The target was the Antitoxin Xre/MbcA/ParS-like toxin-binding domain-containing protein from Cyanophyceae.

Target sequence: MNALPLLAKEPALPIFTGGSISLKKLAEFMGVDRSVLAKIIQRDVRTVERDIASQSVGKRLQPLVYALKMLFELTNGDRDEIQRWLREPLIEWRGLSPLDCLTADKIDAVVNLVERIYHADSAGY

Starting nanobody binder, numbered sequentially along the chain: QVQLVESGGGLVRPGGSLRLSCAASGSIANMPFLGWYRQAPGKQRELVARIMPSGSANYADSVKGRFTISRDNAKNAVYLQMNSLKPEDTAVYYCNAHSLFGGGKQYWGQGTQVTVSS

Backbone model:
């Protein structure tokens, strides 16, 4: 039985400062402008400029953070690949990308897709 | 587009070993899961083993300790080392790749027969 040491774990998602979500780090990680992140969180761009997510903004971001954690594991921490994934138009979404869904307040669709991939629905026939 | 071709199947006696290979056309480096499934006659296809990009692997209980999955991204290949083979391991073995992209598109090989018989 091989026990994995804590140091063998993949790096943690790099979007936090002092235990709080850093909106600047989140925007940088996702490869989006501050105005795009502002649309995703449904706040004025000045909220992103203040950087540290308030409790209410943090709560709104939990589904996105959950999806990003899964993507981080699936890509072994490759943020360029995550950024490409966010921009891929999907046929089942009539050409919309995950990023389009996020800005249109459809984060649940993005979470559901990531969960389907993460759990590897391997019963495909 | 990724195409998968399995090889290394054959007839082997109980207790023997085989190594299955899966050659991919295209890169498999960004596939979240690479895996081997098997299907015996009259049964549903079942997961045998899968491996993440990190190298972490999962196995069906029936093969733990006997089978080892590995991946070689430089050669565009995934392997299944099968030791201590039993008659119940007799099946067609399929290579599988599960992409992050295309809405989580899956790719399957055509399969390779493994027969364990005295």
């Amino acid at each position: 039985m091989n026990a994995l040491p804590l140091l063998a774990k993949e790096p943690a998602l790099p979007i936090f400062t002092g235990g709080s979500i850093s909106l600047k780090k989140l925007a940088e990680f996702m490869g989006v402008d501050r105005s795009v992140l502002a649309k995703i969180i449904q706040r004025d761009v000045r909220t992103v400029e203040r950087d540290i997510a308030s409790q209410s903004v943090g709560k709104r971001l939990q589904p996105l953070v959950y999806a990003l954690k899964m993507l981080f594991e699936l890509t072994n921490g490759d943020r360029d690949e995550i950024q490409r994934w966010l921009r891929e138009p999907l046929i089942e979404w009539r050409g919309l990308s995950p990023l389009d869904c996020l800005t249109a307040d459809k984060i649940d669709a993005v979470v559901n897709l990531v969960e389907r991939i993460y759990h590897a629905d391997s019963a495909g026939y | 587009q990724v195409q998968l071709v399995e090889s290394g199947g054959g007839l082997v006696r109980p207790g023997g070993s085989l190594r299955l290979s899966c050659a991919a056309s295209g890169s498999i480096a960004n596939m979240p899961f690479l895996g081997w499934y098997r299907q015996a006659p009259g049964k549903q296809r079942e997961l045998v083993a899968r491996i993440m990009p990190s190298g972490s692997a999962n196995y069906a209980d029936s093969v733990k300790g006997r089978f080892t999955i590995s991946r070689d991204n430089a050669k565009n290949a995934v392997y299944l080392q099968m030791n201590s083979l039993k008659p119940e391991d007799t099946a067609v073995y399929y290579c599988n790749a599960h992409s992050l992209f295309g809405g989580g598109k899956q790719y399957w090989g055509q399969g390779t027969q493994v027969t364990v018989s005295s």

All structures and binding effects described here were computed rather than measured, and only experiments could confirm them.

The first step was G104->Q, in the binder's CDR3 loop. In silico, the variant's affinity declined sharply relative to the starting design, which remained the running best. Glycine had only grazed the target's I117, and with glutamine no reliable binding pose emerged. Glycine fits tight spaces and allows unusual backbone angles, so the loop may have needed its small size or its flexibility.

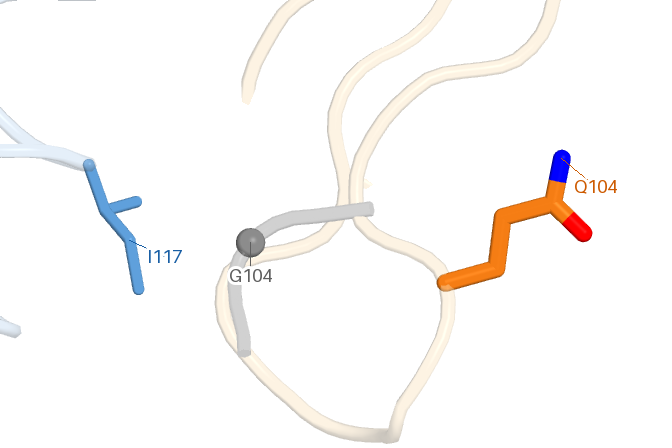
G104->Q near the target's I117, with the variant laid onto the earlier design's pose, the old side chain in gray, the new one in orange and the target in blue. Here and below, any dashes link polar atoms that lie close in one sampled model; the discussion ignores those that don't recur across predictions.

Next came S99->N, also in CDR3, and scoring suggested poorer binding to the target. Serine and asparagine both just brushed the target's I117, while the binder's F33 gained packing against the target's L74. These contacts did not explain the decline.

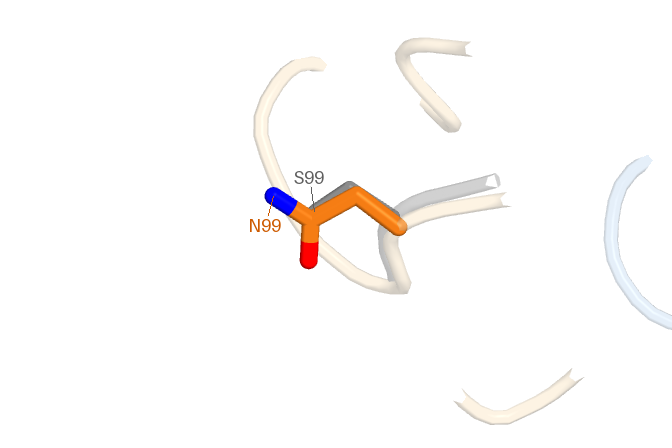
S99->N, with no target residue close enough to be drawn.

With L100->P in CDR3, the binder was predicted to rank far below the running best. Leucine had packed against the target's W85 and I117, and its backbone had hydrogen-bonded to W85. The proline variant could not be placed with confidence. Proline has less hydrophobic reach, restricts the backbone and lacks an amide hydrogen, so it could have disturbed both kinds of contact.

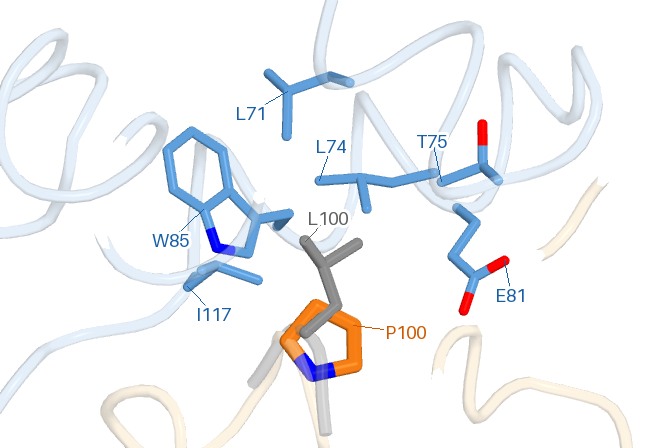
L100->P laid onto the earlier design's pose, with target residues including L74, W85 and I117.

Under P53->F, in the binder's CDR2, the interface was predicted to become weaker. Proline had lightly touched the target's L74 and N76, and phenylalanine settled against N76. Although the binder's F33 gained the target's L74, its M52 lost that contact, and its N30 lost both a hydrogen bond and packing with the target's E81. The bulky ring may have gained its place at its neighbours' expense.

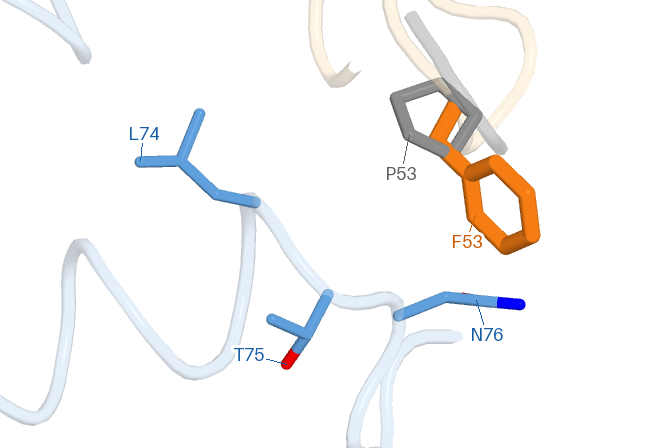
P53->F beside the target's L74, T75 and N76.

The G102->L variant, changed in CDR3, was expected to bind far less avidly than the running best. The glycine backbone had hydrogen-bonded to the target's E88, whereas leucine left the binder without a dependable pose. A branched side chain probably interfered with the loop shape that presented this backbone to the target.

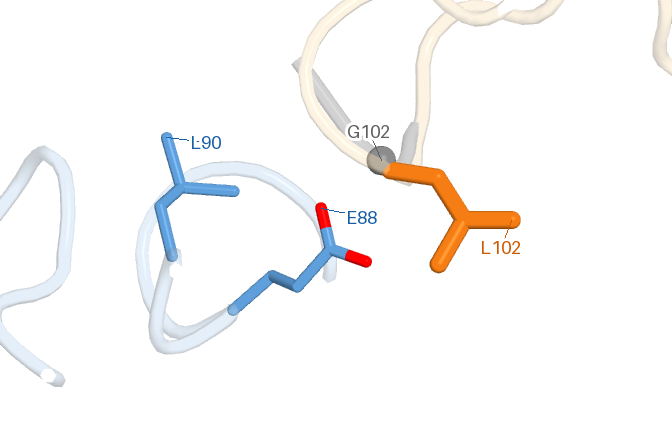
G102->L with the target's E88 and L90.

The following step was S54->D in CDR2, and in silico its affinity declined relative to the running best. Serine had skimmed the target's E10 and N76; aspartate kept only the faint N76 contact. Packing against the target's L74 again passed from the binder's M52 to its F33. A negative charge near the acidic E10 may have been unwelcome, though such light contacts were thin evidence.

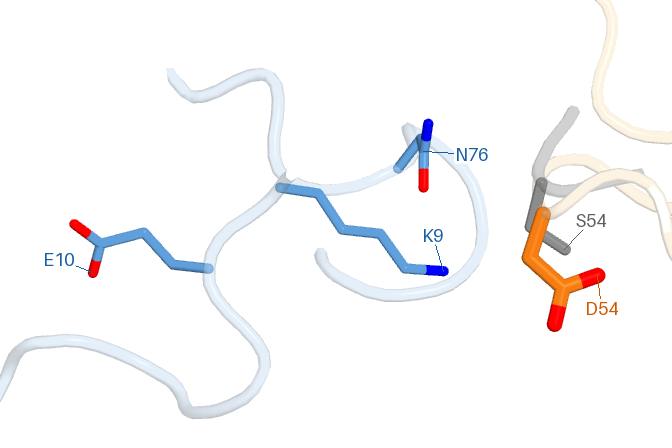
S54->D near the target's K9, E10 and N76.

Scoring N30->K, in the binder's CDR1, suggested better binding, and this variant became the running best. Asparagine had hydrogen-bonded to and packed against the target's E81. Lysine instead formed a salt bridge with the target's D78, and its long, positive side chain plausibly suited this acidic patch. The binder's F33 also gained packing against the target's L74, but that had happened in poorer variants too.

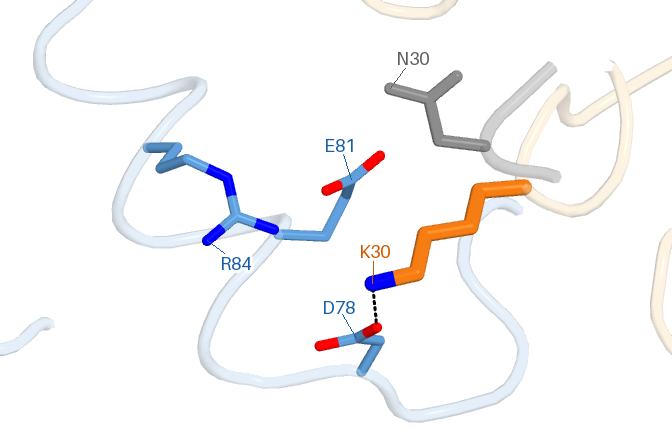
N30->K with the target's D78, E81 and R84.

With F101->H in CDR3, the binder, now carrying K30, was predicted to rank below the running best. Phenylalanine had lain against the target's E81, R84, W85 and E88. Histidine added hydrogen bonds to both glutamates and kept most of the packing, but lost R84. Charged residues have hydrocarbon stems, and covering those with a larger, nonpolar ring may have been worth more than bonding to their tips.

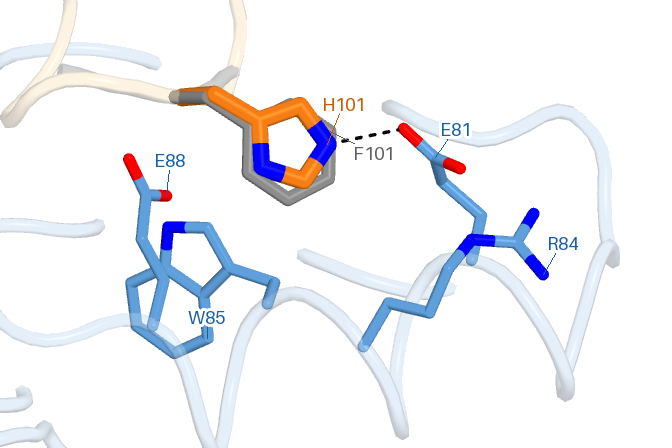
F101->H among the target's E81, R84, W85 and E88.

Under F101->R, at the same position, the modelled interface became weaker. Arginine formed salt bridges with the target's E81 and E88, but brought its positive charge close to the target's R84 and kept only E88 of phenylalanine's packing partners. Both replacements had thus traded packing for polar bonds, suggesting that the phenyl ring's broad fit was what this site rewarded.

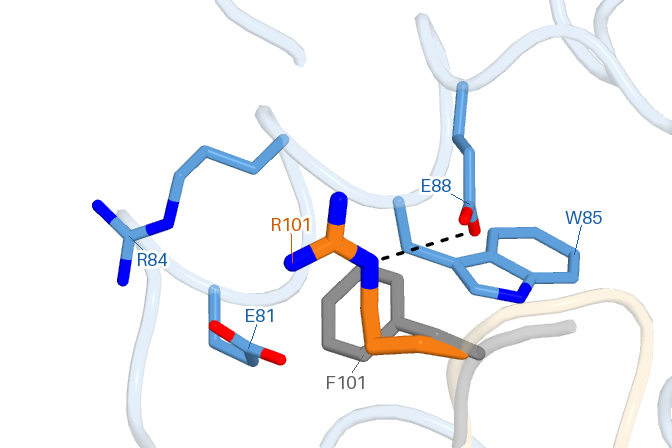
F101->R among the target's E81, R84, W85 and E88.

The G103->N variant, another CDR3 change, was expected to bind less avidly than the running best. In that design, glycine made only glancing contact with the target's E88, L90, E92, L113 and R116. Asparagine hydrogen-bonded to E92 and R116, packed against E92 and made a backbone hydrogen bond to R116. Meanwhile, the binder's H98 lost its packing against the target's I117. That loss, or strain in the loop, may have outweighed the added bonds.

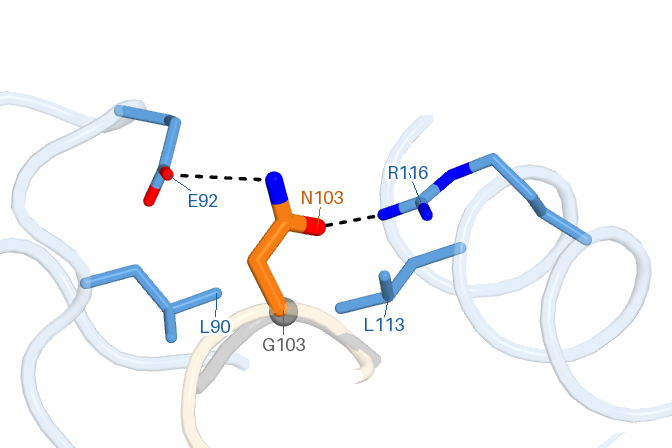
G103->N with the target's L90, E92, L113 and R116.

In silico, the S56->W variant's affinity was on par with the running best, so the change was not kept. This CDR2 serine had no consistent target contact, while tryptophan reached the target's P5 and L6. Extra hydrophobic contact near the start of the target's chain apparently added little.

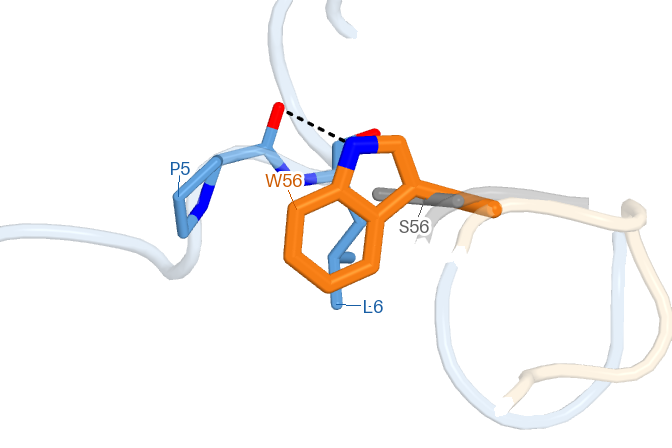
S56->W beside the target's P5 and L6.

Scoring G104->S, back in CDR3, suggested much poorer binding. Serine packed against the target's I117, which glycine had only grazed, and the binder's H98 lost its own packing there. The binder's R50 gained a hydrogen bond to the backbone of the target's H119 and packing against A120, without rescuing the result. Since small serine and larger glutamine both fared badly, this position probably needed glycine itself.

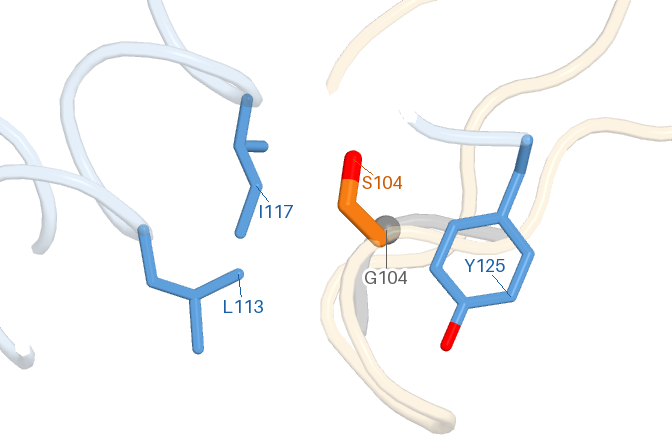
G104->S with the target's L113, I117 and Y125.

With R50->F in CDR2, the binder was predicted to rank far below the running best. Arginine had lightly contacted the target's Y118, A120 and D121, whereas phenylalanine found no steady partner. The binder's F33 lost packing against the target's L74 and Y118, although its M52 picked up Y118. Arginine may have helped position F33 while offering a favorable charge near the acidic D121.

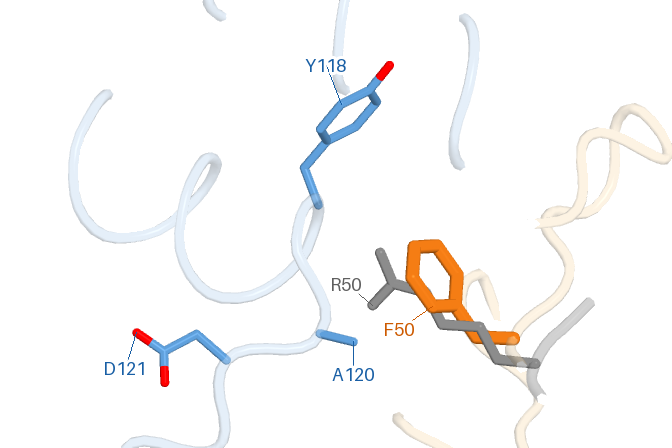
R50->F near the target's Y118, A120 and D121.

Under H98->Q in CDR3, the interface was predicted to become stronger, and Q98 joined K30 in the running best. Histidine had packed against the target's I117 and A120; glutamine only brushed these and R116. Elsewhere, the binder's L100 gained packing against the target's L74. Replacing a rigid ring with a flexible side chain may have let the loop settle better, although glutamine's own contacts did not explain the gain.

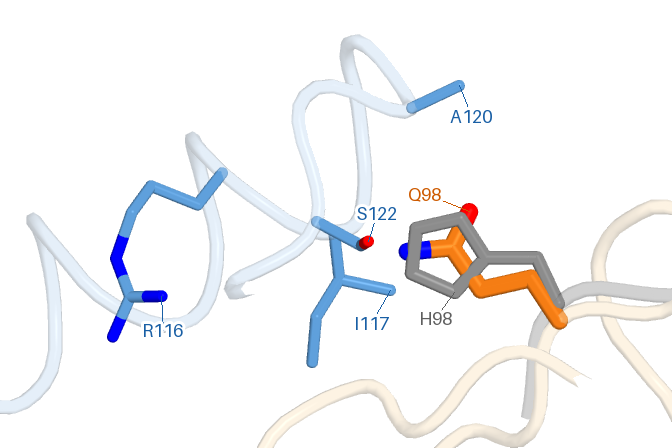
H98->Q with the target's R116, I117, A120 and S122.

The P53->R variant, changed in CDR2, was expected to bind more avidly than the running best, and took its place. Where proline had skimmed the target's L74 and N76, arginine packed along T75, N76 and D78, hydrogen-bonded to the T75 backbone and formed a salt bridge with D78. The binder's K30 gave up its own bridge to D78, and its L100 lost packing against the target's L71 and I117. Given phenylalanine's poorer result here, the benefit probably came from charge, reach and hydrogen bonding rather than bulk alone.

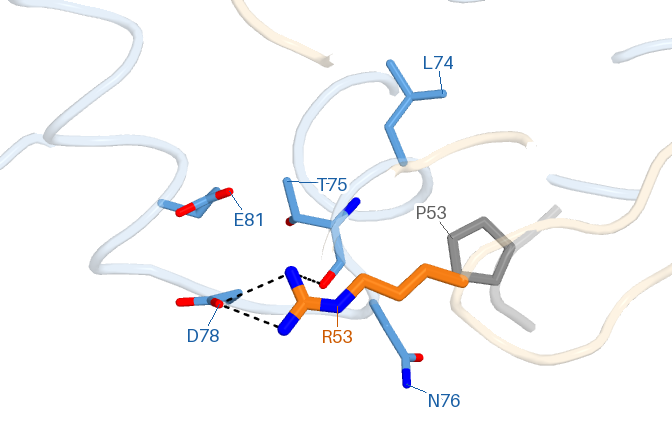
P53->R with the target's L74, T75, N76, D78 and E81.

R53->H then altered the same position, and in silico its affinity declined relative to the running best. Histidine kept only the packing against the target's N76, losing arginine's contacts with T75 and D78. The binder's K30 regained its salt bridge to D78, but this did not make up the difference. Shorter and mostly uncharged, histidine seemed unable to do arginine's job.

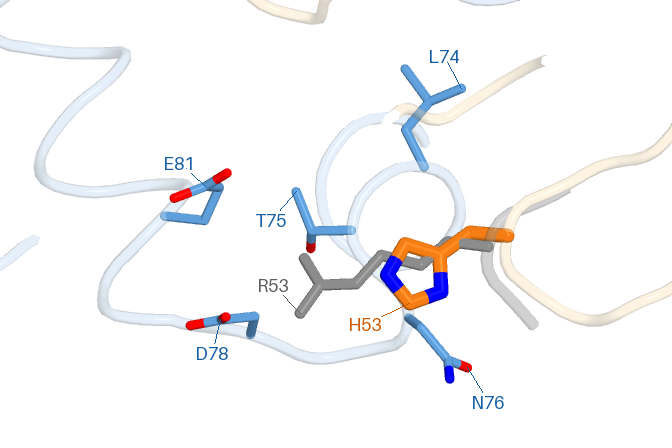
R53->H with the target's L74, T75, N76, D78 and E81.

The best design overall carried N30->K, H98->Q and P53->R. It was predicted to bind far better than the start, with a confidently modelled interface.

Final sequence: QVQLVESGGGLVRPGGSLRLSCAASGSIAKMPFLGWYRQAPGKQRELVARIMRSGSANYADSVKGRFTISRDNAKNAVYLQMNSLKPEDTAVYYCNAQSLFGGGKQYWGQGTQVTVSS

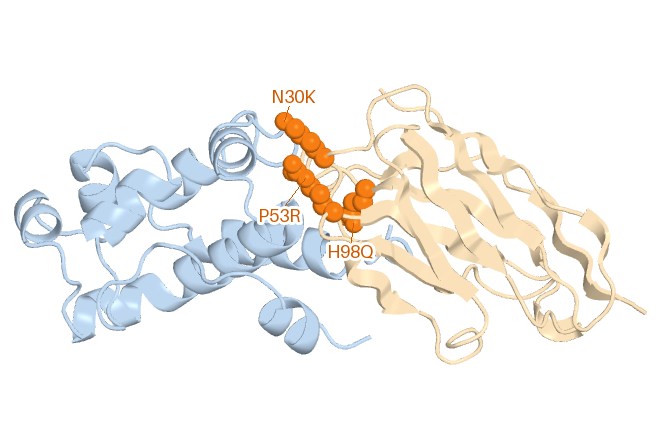
The whole final complex, with the target in pale blue, the binder in pale orange and the side chains that differ from the start as orange spheres.

Against this target, the predictions favored a CDR3 with hydrophobic anchors: leucine at binder position 100 against the target's L74 and W85, and phenylalanine at 101 across the target's E81, R84, W85 and E88. Backbone hydrogen bonds from the binder's L100 and G102 tied this loop to the target's W85 and E88, respectively. Glutamine was preferred to histidine at binder position 98, beside the target's A120. The binder's P32, F33 and M52 completed the packing around the target's L74, with F33 also reaching Y118 and A120.

The predictions also favored long, positive side chains facing the target's acidic D78 and E81, namely arginine at binder position 53 and lysine at 30. They favored keeping the binder's R50 too, which ended up hydrogen-bonded to the backbone of the target's H119. In the binder, they disfavored asparagine at 99, proline at 100, polar replacements at 101, aspartate at 54, the rings tried at 50 and 53, and every tested replacement of the glycines at 102 to 104, even those that added contacts.